The target was a putative two-component transcriptional regulator of the LuxR family, from the Terrabacteria group, and the sequence used may be just one domain of the protein. The site was a mostly helical surface with adjoining loops, carrying a mix of aromatic, aliphatic and polar side chains. The binder was a nanobody of 121 residues, numbered here sequentially along the chain. All structures and effects on binding were computed, and none was measured.

Target sequence: MVIKDISKEFSNRERKILYLIAIGNSNKKIASKLFISHNTVKVLVKKIVAKLGAVNRTNAVYLAYKNDLISDDDKD

Starting nanobody: QVQLQESGGGLVQAGGSLRLSCAASRSIDNFVMINWYRQPPGMQRELVATIFESDLALYADSVKGRFTISRDRARNTVYLQMNSLKPEDTGVYYCNAVEANEYGNELSEYWGQGTQVTVSS

Structure prediction before any mutation:
């Protein structure tokens, strides 16, 4: 199977959200950390999960890891 | 089917250390993620640390710098070294292992029964 390079389809903001999800933050905590509304985070997370083809949050973390979307650069 | 057994919990004074162990009934090399969660009294279970099959480790902000997740592949065991413990670290700690099927398109999750950690002031 040819591995698609989907990393270009994820913005730095989306990758930051994925990192925050991967370390266990709730949508409310993500909103606080990013200085945006809780509702905006809910929309962004749903779009990110769908873009990954994930069926739930755990699946999204695994797929993000598998596709090299989780990195040390995102934690700072 | 895999069985996970946590151990190493107990009562410790603030500032102290504990090492938790999660022993698996078969090889842990096949798990794509192994996690530690905790459930503080009266609260929801929260993610503490994750180790991926590559040994990449991630930590919740509340424990970063104090906790270290690691594994011993020969013993099929994952560890959580907890240093500089605080009363807010009190809770039941659970090991969770995630296995992908042969095709990588389905995930199975396995949970241990938990070990109590109590940090007194």
């Amino acid at each position: 199977m040819v591995i698609k390079d989907i990393s270009k389809e994820f913005s730095n903001r989306e990758r930051k959200i994925l990192y925050l999800i991967a370390i266990g933050n709730s949508n409310k905590k993500i909103a606080s950390k990013l200085f945006i509304s809780h509702n905006t985070v809910k929309v962004l997370v749903k779009k990110i999960v769908a873009k990954l083809g994930a069926v739930n949050r755990t699946n999204a973390v695994y797929l993000a890891y598998k596709n090299d979307l989780i990195s040390d650069d995102d934690k700072d | 089917q895999v069985q996970l057994q946590e151990s190493g919990g107990g009562l410790v004074q603030a500032g102290g250390s504990l090492r938790l162990s999660c022993a698996a009934s078969r090889s842990i090399d096949n798990f794509v993620m192994i996690n530690w969660y905790r459930q503080p009294p009266g609260m929801q279970r929260e993610l503490v640390a994750t180790i991926f099959e590559s040994d990449l480790a991630l930590y919740a902000d509340s424990v970063k710098g104090r906790f270290t997740i690691s594994r011993d592949r020969a013993r099929n065991t994952v560890y959580l070294q907890m240093n500089s413990l605080k009363p807010e670290d009190t809770g039941v700690y659970y090991c969770n292992a995630v296995e992908a099927n042969e095709y990588g398109n389905e995930l199975s999750e396995y949970w241990g029964q938990g070990t109590q950690v109590t940090v007194s002031s």

In the starting model, the binder's CDR1 residues Val32 and Met33 rested against target Tyr62. CDR2 gathered around target Tyr65 through Phe52, Glu53, Ser54 and Leu56, while its Leu58 reached target Ile23 and Ile70. Leu107 in CDR3 lay against target Thr58 and Asn59. From the framework, Leu47 met target Ile23 and Gly24, and Asp61 formed a salt bridge with target Lys33. Each variant was made from the best design so far, the incumbent, and compared with it.

The A100L mutation in CDR3 gave a predicted gain in affinity. The binder's Ala100 had only grazed target Tyr62, whereas leucine packed against it, and a salt bridge also appeared between binder Glu53 and target Lys66. The longer nonpolar side chain probably filled space beside the aromatic ring that a methyl group could not span. This variant became the incumbent.

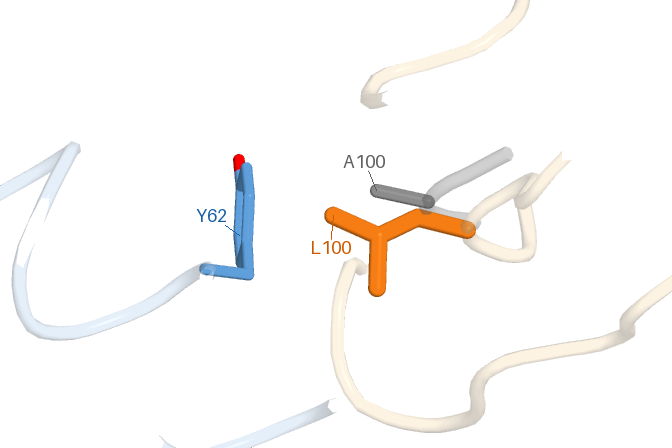
A100L beside target Tyr62, with the old side chain in gray, the new one in orange and the target's residues in blue. These views use one predicted model apiece and draw its polar contacts as dashes; some don't hold up in repeat predictions, and the text doesn't count them.

With S54I in CDR2, predicted binding was sharply reduced. The binder's Ser54 had nestled against target Tyr65 and hydrogen-bonded to it through both backbone and side chain. The isoleucine variant could not be placed reliably on the target, so its contacts were unknown. Losing the hydroxyl and adding branched bulk were both plausible causes.

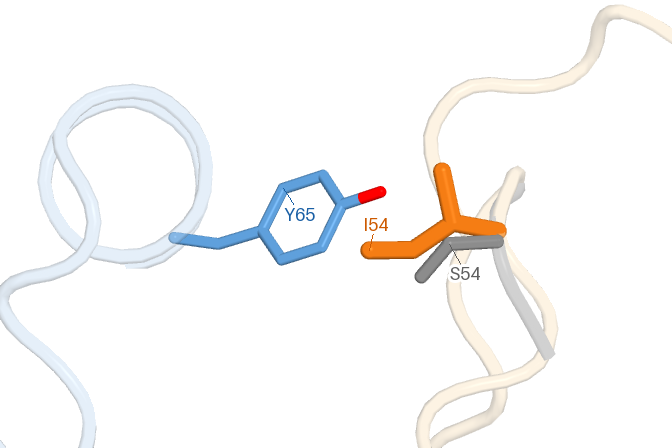
S54I near target Tyr65, with the variant superimposed on the incumbent's pose.

M33K, in CDR1, was expected to reduce affinity greatly. The binder's Met33 had lain against target Tyr62, and with lysine there no dependable complex emerged. The two side chains are similar in length, which suggested that the trouble lay in bringing a charge into a largely nonpolar contact.

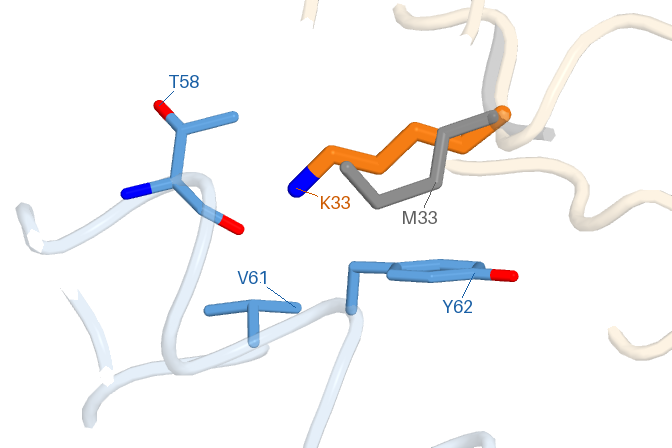
M33K overlaid on the incumbent's pose, with target Thr58, Val61 and Tyr62.

S54M produced a large predicted loss. Methionine kept the backbone hydrogen bond to target Tyr65, but serine's side-chain hydrogen bond and close packing were gone. A new contact between binder Glu53 and target Tyr62 did not compensate. Since methionine is flexible and unbranched, branching alone seemed unlikely to explain what this position rejected.

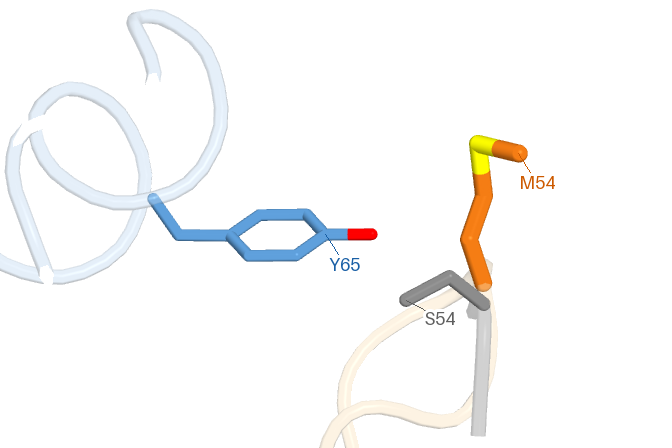
S54M next to target Tyr65.

Predicted binding also fell steeply with S54Y. Serine's hydrogen bonds to target Tyr65 gave way to a model with no trustworthy placement. Tyrosine has a hydroxyl too, but carries it at the far end of a large ring. The position therefore appeared to need a small side chain with its polar group close to the backbone.

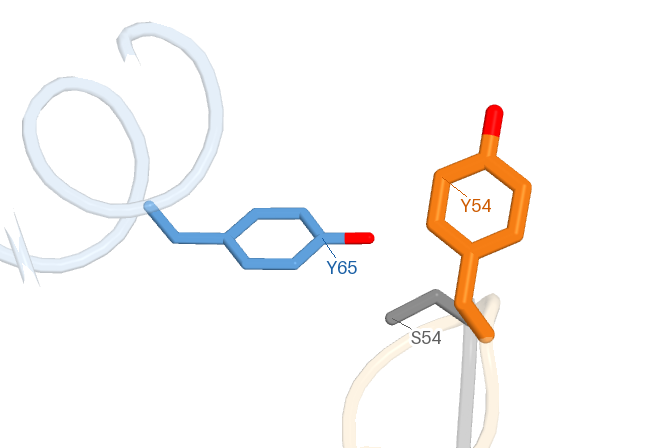
S54Y and target Tyr65, shown in the incumbent's pose.

For E53L in CDR2, the outcome was a large predicted loss of affinity. The binder's Glu53 had leaned on target Tyr65 while pairing its carboxylate with target Lys66, and the leucine variant found no convincing pose. Leucine could offer a nonpolar surface to the ring but nothing to the lysine, so the acidic group was probably important.

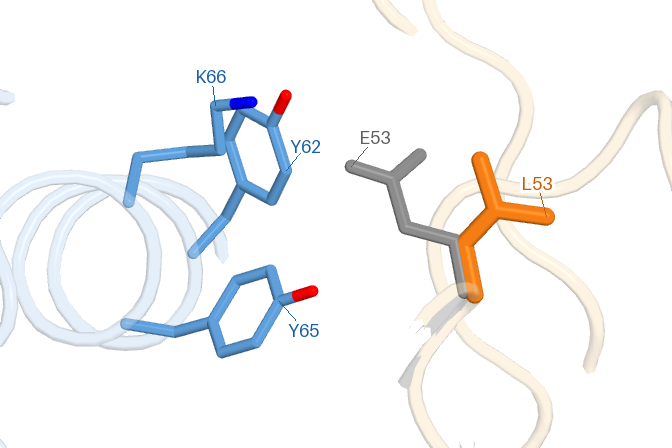
E53L placed on the incumbent's pose among target Tyr62, Tyr65 and Lys66.

Combining S54V and L58T in CDR2 was expected to reduce affinity severely. In the incumbent, binder Ser54 had bonded to target Tyr65 and binder Leu58 had sat against target Ala22 and Ile70. The variant docked differently, with the valine just brushing target Lys51 and the threonine just brushing target Ala50. Removing a hydrogen-bonding group and shortening a hydrophobic contact may both have undermined the original pose, but their effects could not be separated.

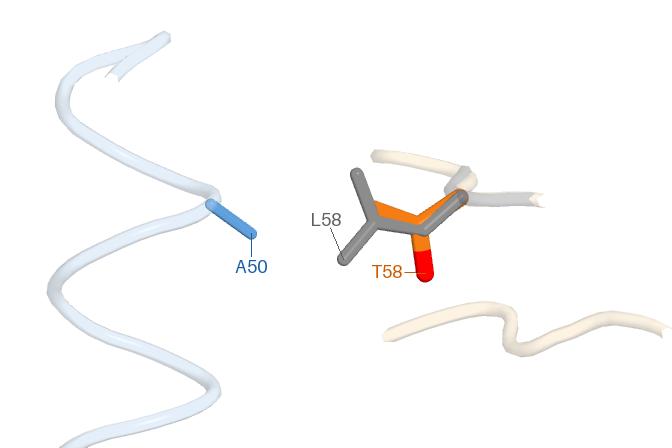
L58T near target Ala50, with the incumbent superimposed on the variant's pose.

F52L in CDR2 together with V98F in CDR3 left predicted binding much reduced. The binder's Phe52 had contacted target Val61 and Tyr65, and its Val98 had contacted target Thr58. No reliable arrangement was found for the variant. The pair removed a ring in one place and added one in another, and either a gap or crowding could have been responsible.

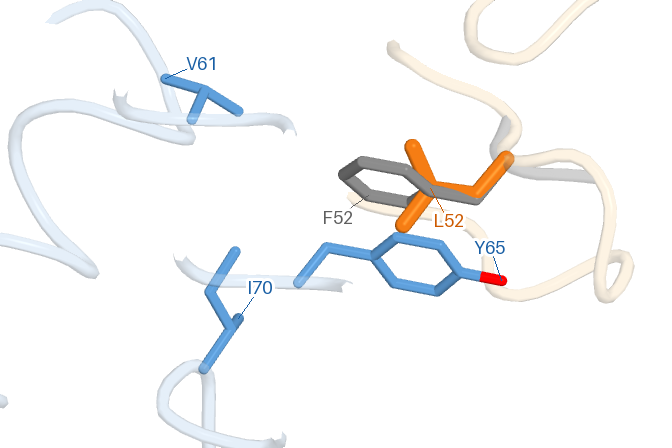
F52L mapped onto the incumbent's pose, with target Val61, Tyr65 and Ile70.

A large predicted loss followed Y59W in CDR2 paired with E109H in CDR3. The binder's Tyr59 had made only glancing contact with target Ile23, as had its Glu109 with target Thr58. The variant's placement was uncertain, and such marginal contacts did not explain so large an effect.

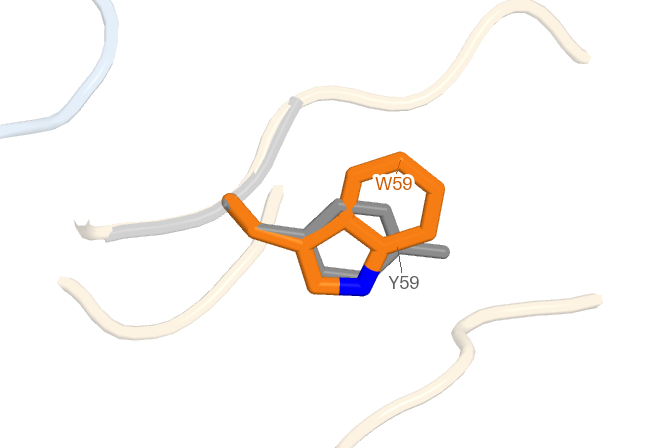
Y59W in the incumbent's pose, with no target residue near enough to be drawn.

L56G, in CDR2, was expected to reduce affinity by a wide margin. The binder's Leu56 had helped cover target Tyr65, and the glycine variant did not settle into a credible complex. Glycine removes the whole side chain and frees the backbone, so it may have both uncovered the tyrosine and loosened the loop around it.

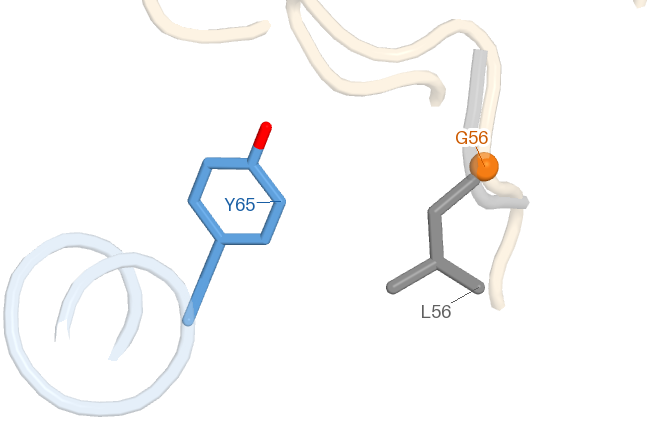
L56G near target Tyr65, overlaid on the incumbent's pose.

Under F52I, predicted binding was greatly reduced. The ring of binder Phe52 had spanned target Val61 and Tyr65, while the isoleucine variant had no well-defined pose. Because this mutation stood alone, it suggested that hydrophobicity was not enough here and that the flat shape and reach of the ring mattered.

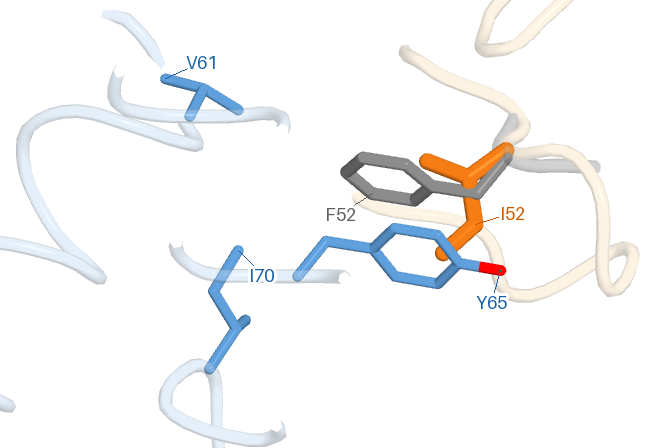
F52I superimposed on the incumbent's pose beside target Val61, Tyr65 and Ile70.

The CDR2 pair T50D and Y59F brought a heavy predicted loss. The binder's Thr50 and Tyr59 had lightly touched target Ala22 and Ile23, respectively. In the variant the nanobody took up another pose, where Asp50 formed a salt bridge with target Lys46 and Phe59 had no consistent partner. A charge beside the original nonpolar patch may have been unfavorable, although neither mutation was tested alone. The new salt bridge evidently did not make up for the change of pose.

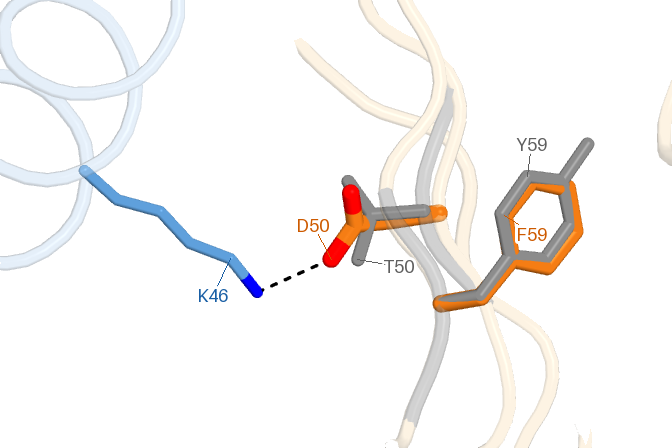
T50D and Y59F with target Lys46, the incumbent being overlaid on the variant's pose.

F52W was expected to reduce affinity drastically. Replacing the binder phenylalanine that lay against target Val61 and Tyr65 left the complex without a dependable structure. Tryptophan is aromatic but considerably larger. Taken with the isoleucine result, this pointed to a space that closely matched the size and shape of a phenyl ring.

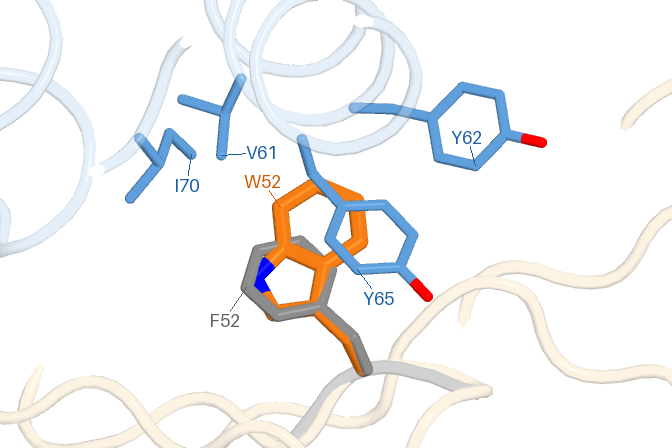
F52W set into the incumbent's pose, with target Val61, Tyr62, Tyr65 and Ile70.

When F52Y was combined with S54D, the predicted loss was again large. The binder's Phe52 and Ser54 had both engaged target Tyr65, and the variant could not be positioned with any certainty. One mutation added a hydroxyl to a nonpolar contact and the other put a charge in place of a neutral hydrogen-bonding group. Either could have been costly, and the result did not distinguish them.

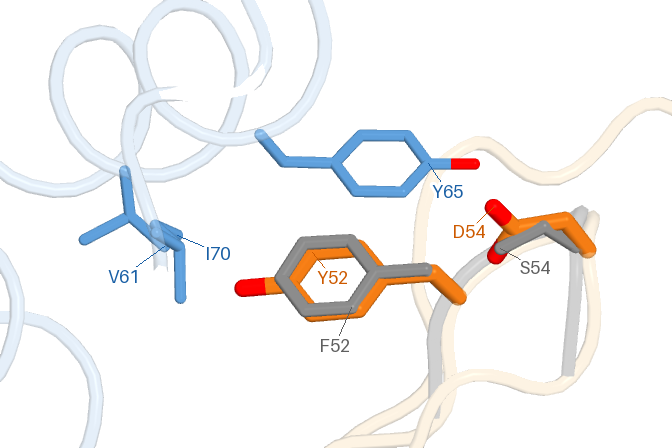
F52Y and S54D shown on the incumbent's pose near target Val61, Tyr65 and Ile70.

With V98H in CDR3, predicted binding was improved. Histidine packed against target Thr58 just as valine had, while binder Leu107 drew back from target Thr58 and Asn59. These contacts did not readily account for the gain, though a polar ring may have suited the threonine's partly polar surface. The result also showed that this position could hold a ring, so bulk alone was a doubtful explanation for the earlier variant containing V98F. V98H was carried forward alongside A100L in the new incumbent.

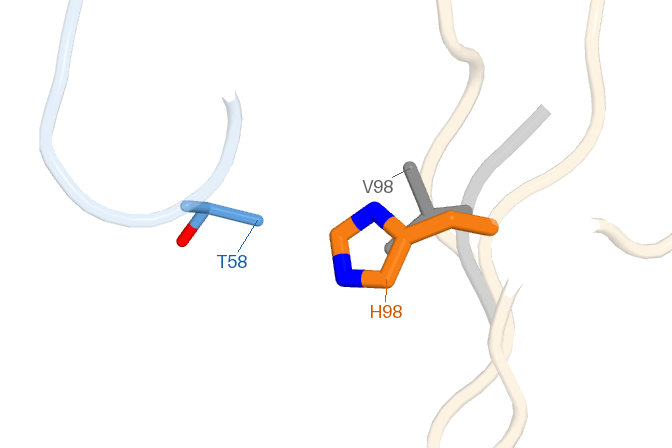
V98H beside target Thr58.

L56F in CDR2 together with L107F in CDR3 was expected to enhance affinity. The binder's Phe56 kept leucine's contact with target Tyr65. Its Leu107 had only skimmed target Asn59 and Tyr62, whereas Phe107 lay against both and against target Thr58. Binder Phe52 and Glu53 also closed in on target Tyr62, with Glu53 forming a hydrogen bond to it, while binder Ser54 lost its packing on target Tyr65 but kept its hydrogen bonds. The broader rings probably covered this tyrosine-rich surface more fully, although neither could be credited individually. Both mutations were kept.

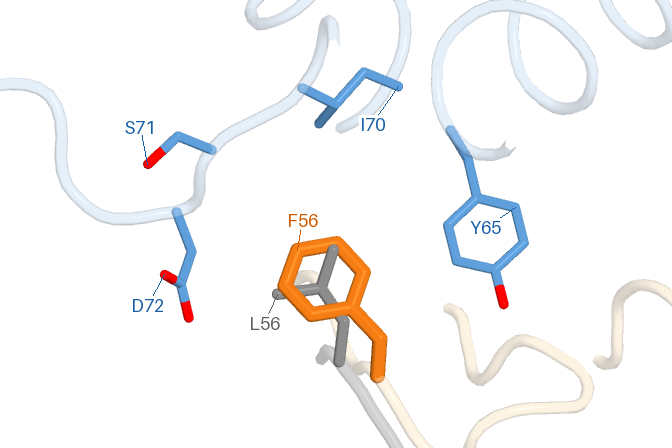
L56F with target Tyr65, Ile70, Ser71 and Asp72.

That variant was the best design overall, carrying L56F, V98H, A100L and L107F. Its interface was modelled with confidence, and its predicted binding was greatly improved over the starting nanobody.

Final nanobody: QVQLQESGGGLVQAGGSLRLSCAASRSIDNFVMINWYRQPPGMQRELVATIFESDFALYADSVKGRFTISRDRARNTVYLQMNSLKPEDTGVYYCNAHELNEYGNEFSEYWGQGTQVTVSS

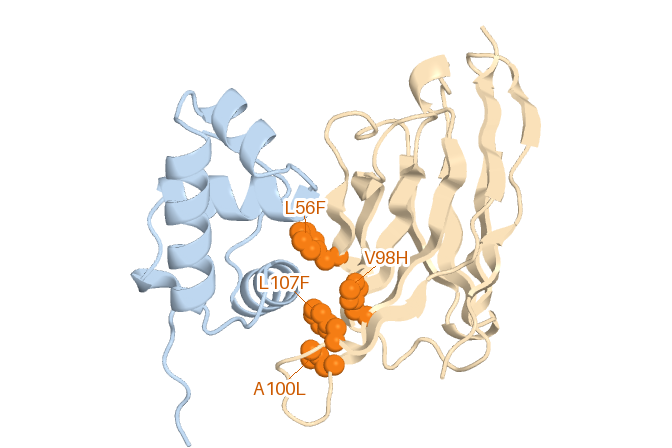
The whole final complex, with the target in pale blue, the binder in pale orange and the side chains that differ from the start as orange spheres.

The predictions favored a binder built around target Tyr62 and Tyr65. At Tyr65 they called for a precise CDR2 fit: phenylalanine at binder position 52, a small hydrogen-bonding serine at 54, a substantial hydrophobic side chain at 56, and glutamate at 53 to reach target Lys66 and Tyr62. Around Tyr62 they favored nonpolar cover from binder Val32, Met33 and Leu100. Histidine was preferred to valine at binder position 98, beside target Thr58, and phenylalanines at 56 and 107 were favored as a pair. At the rim, binder Leu47 and Leu58 supplied hydrophobic contacts, Asp61 paired with target Lys33, and Lys64 hydrogen-bonded to the backbone of target Asp72, though none of these was varied alone.

The predictions argued against larger side chains at binder position 54, a differently shaped one at 52, lysine at 33, loss of the acid at 53 and glycine at 56. Overall, they favored preserving the close fit of CDR2 positions 52 to 54 while extending coverage of the two target tyrosines and the neighboring Thr58, chiefly from CDR3.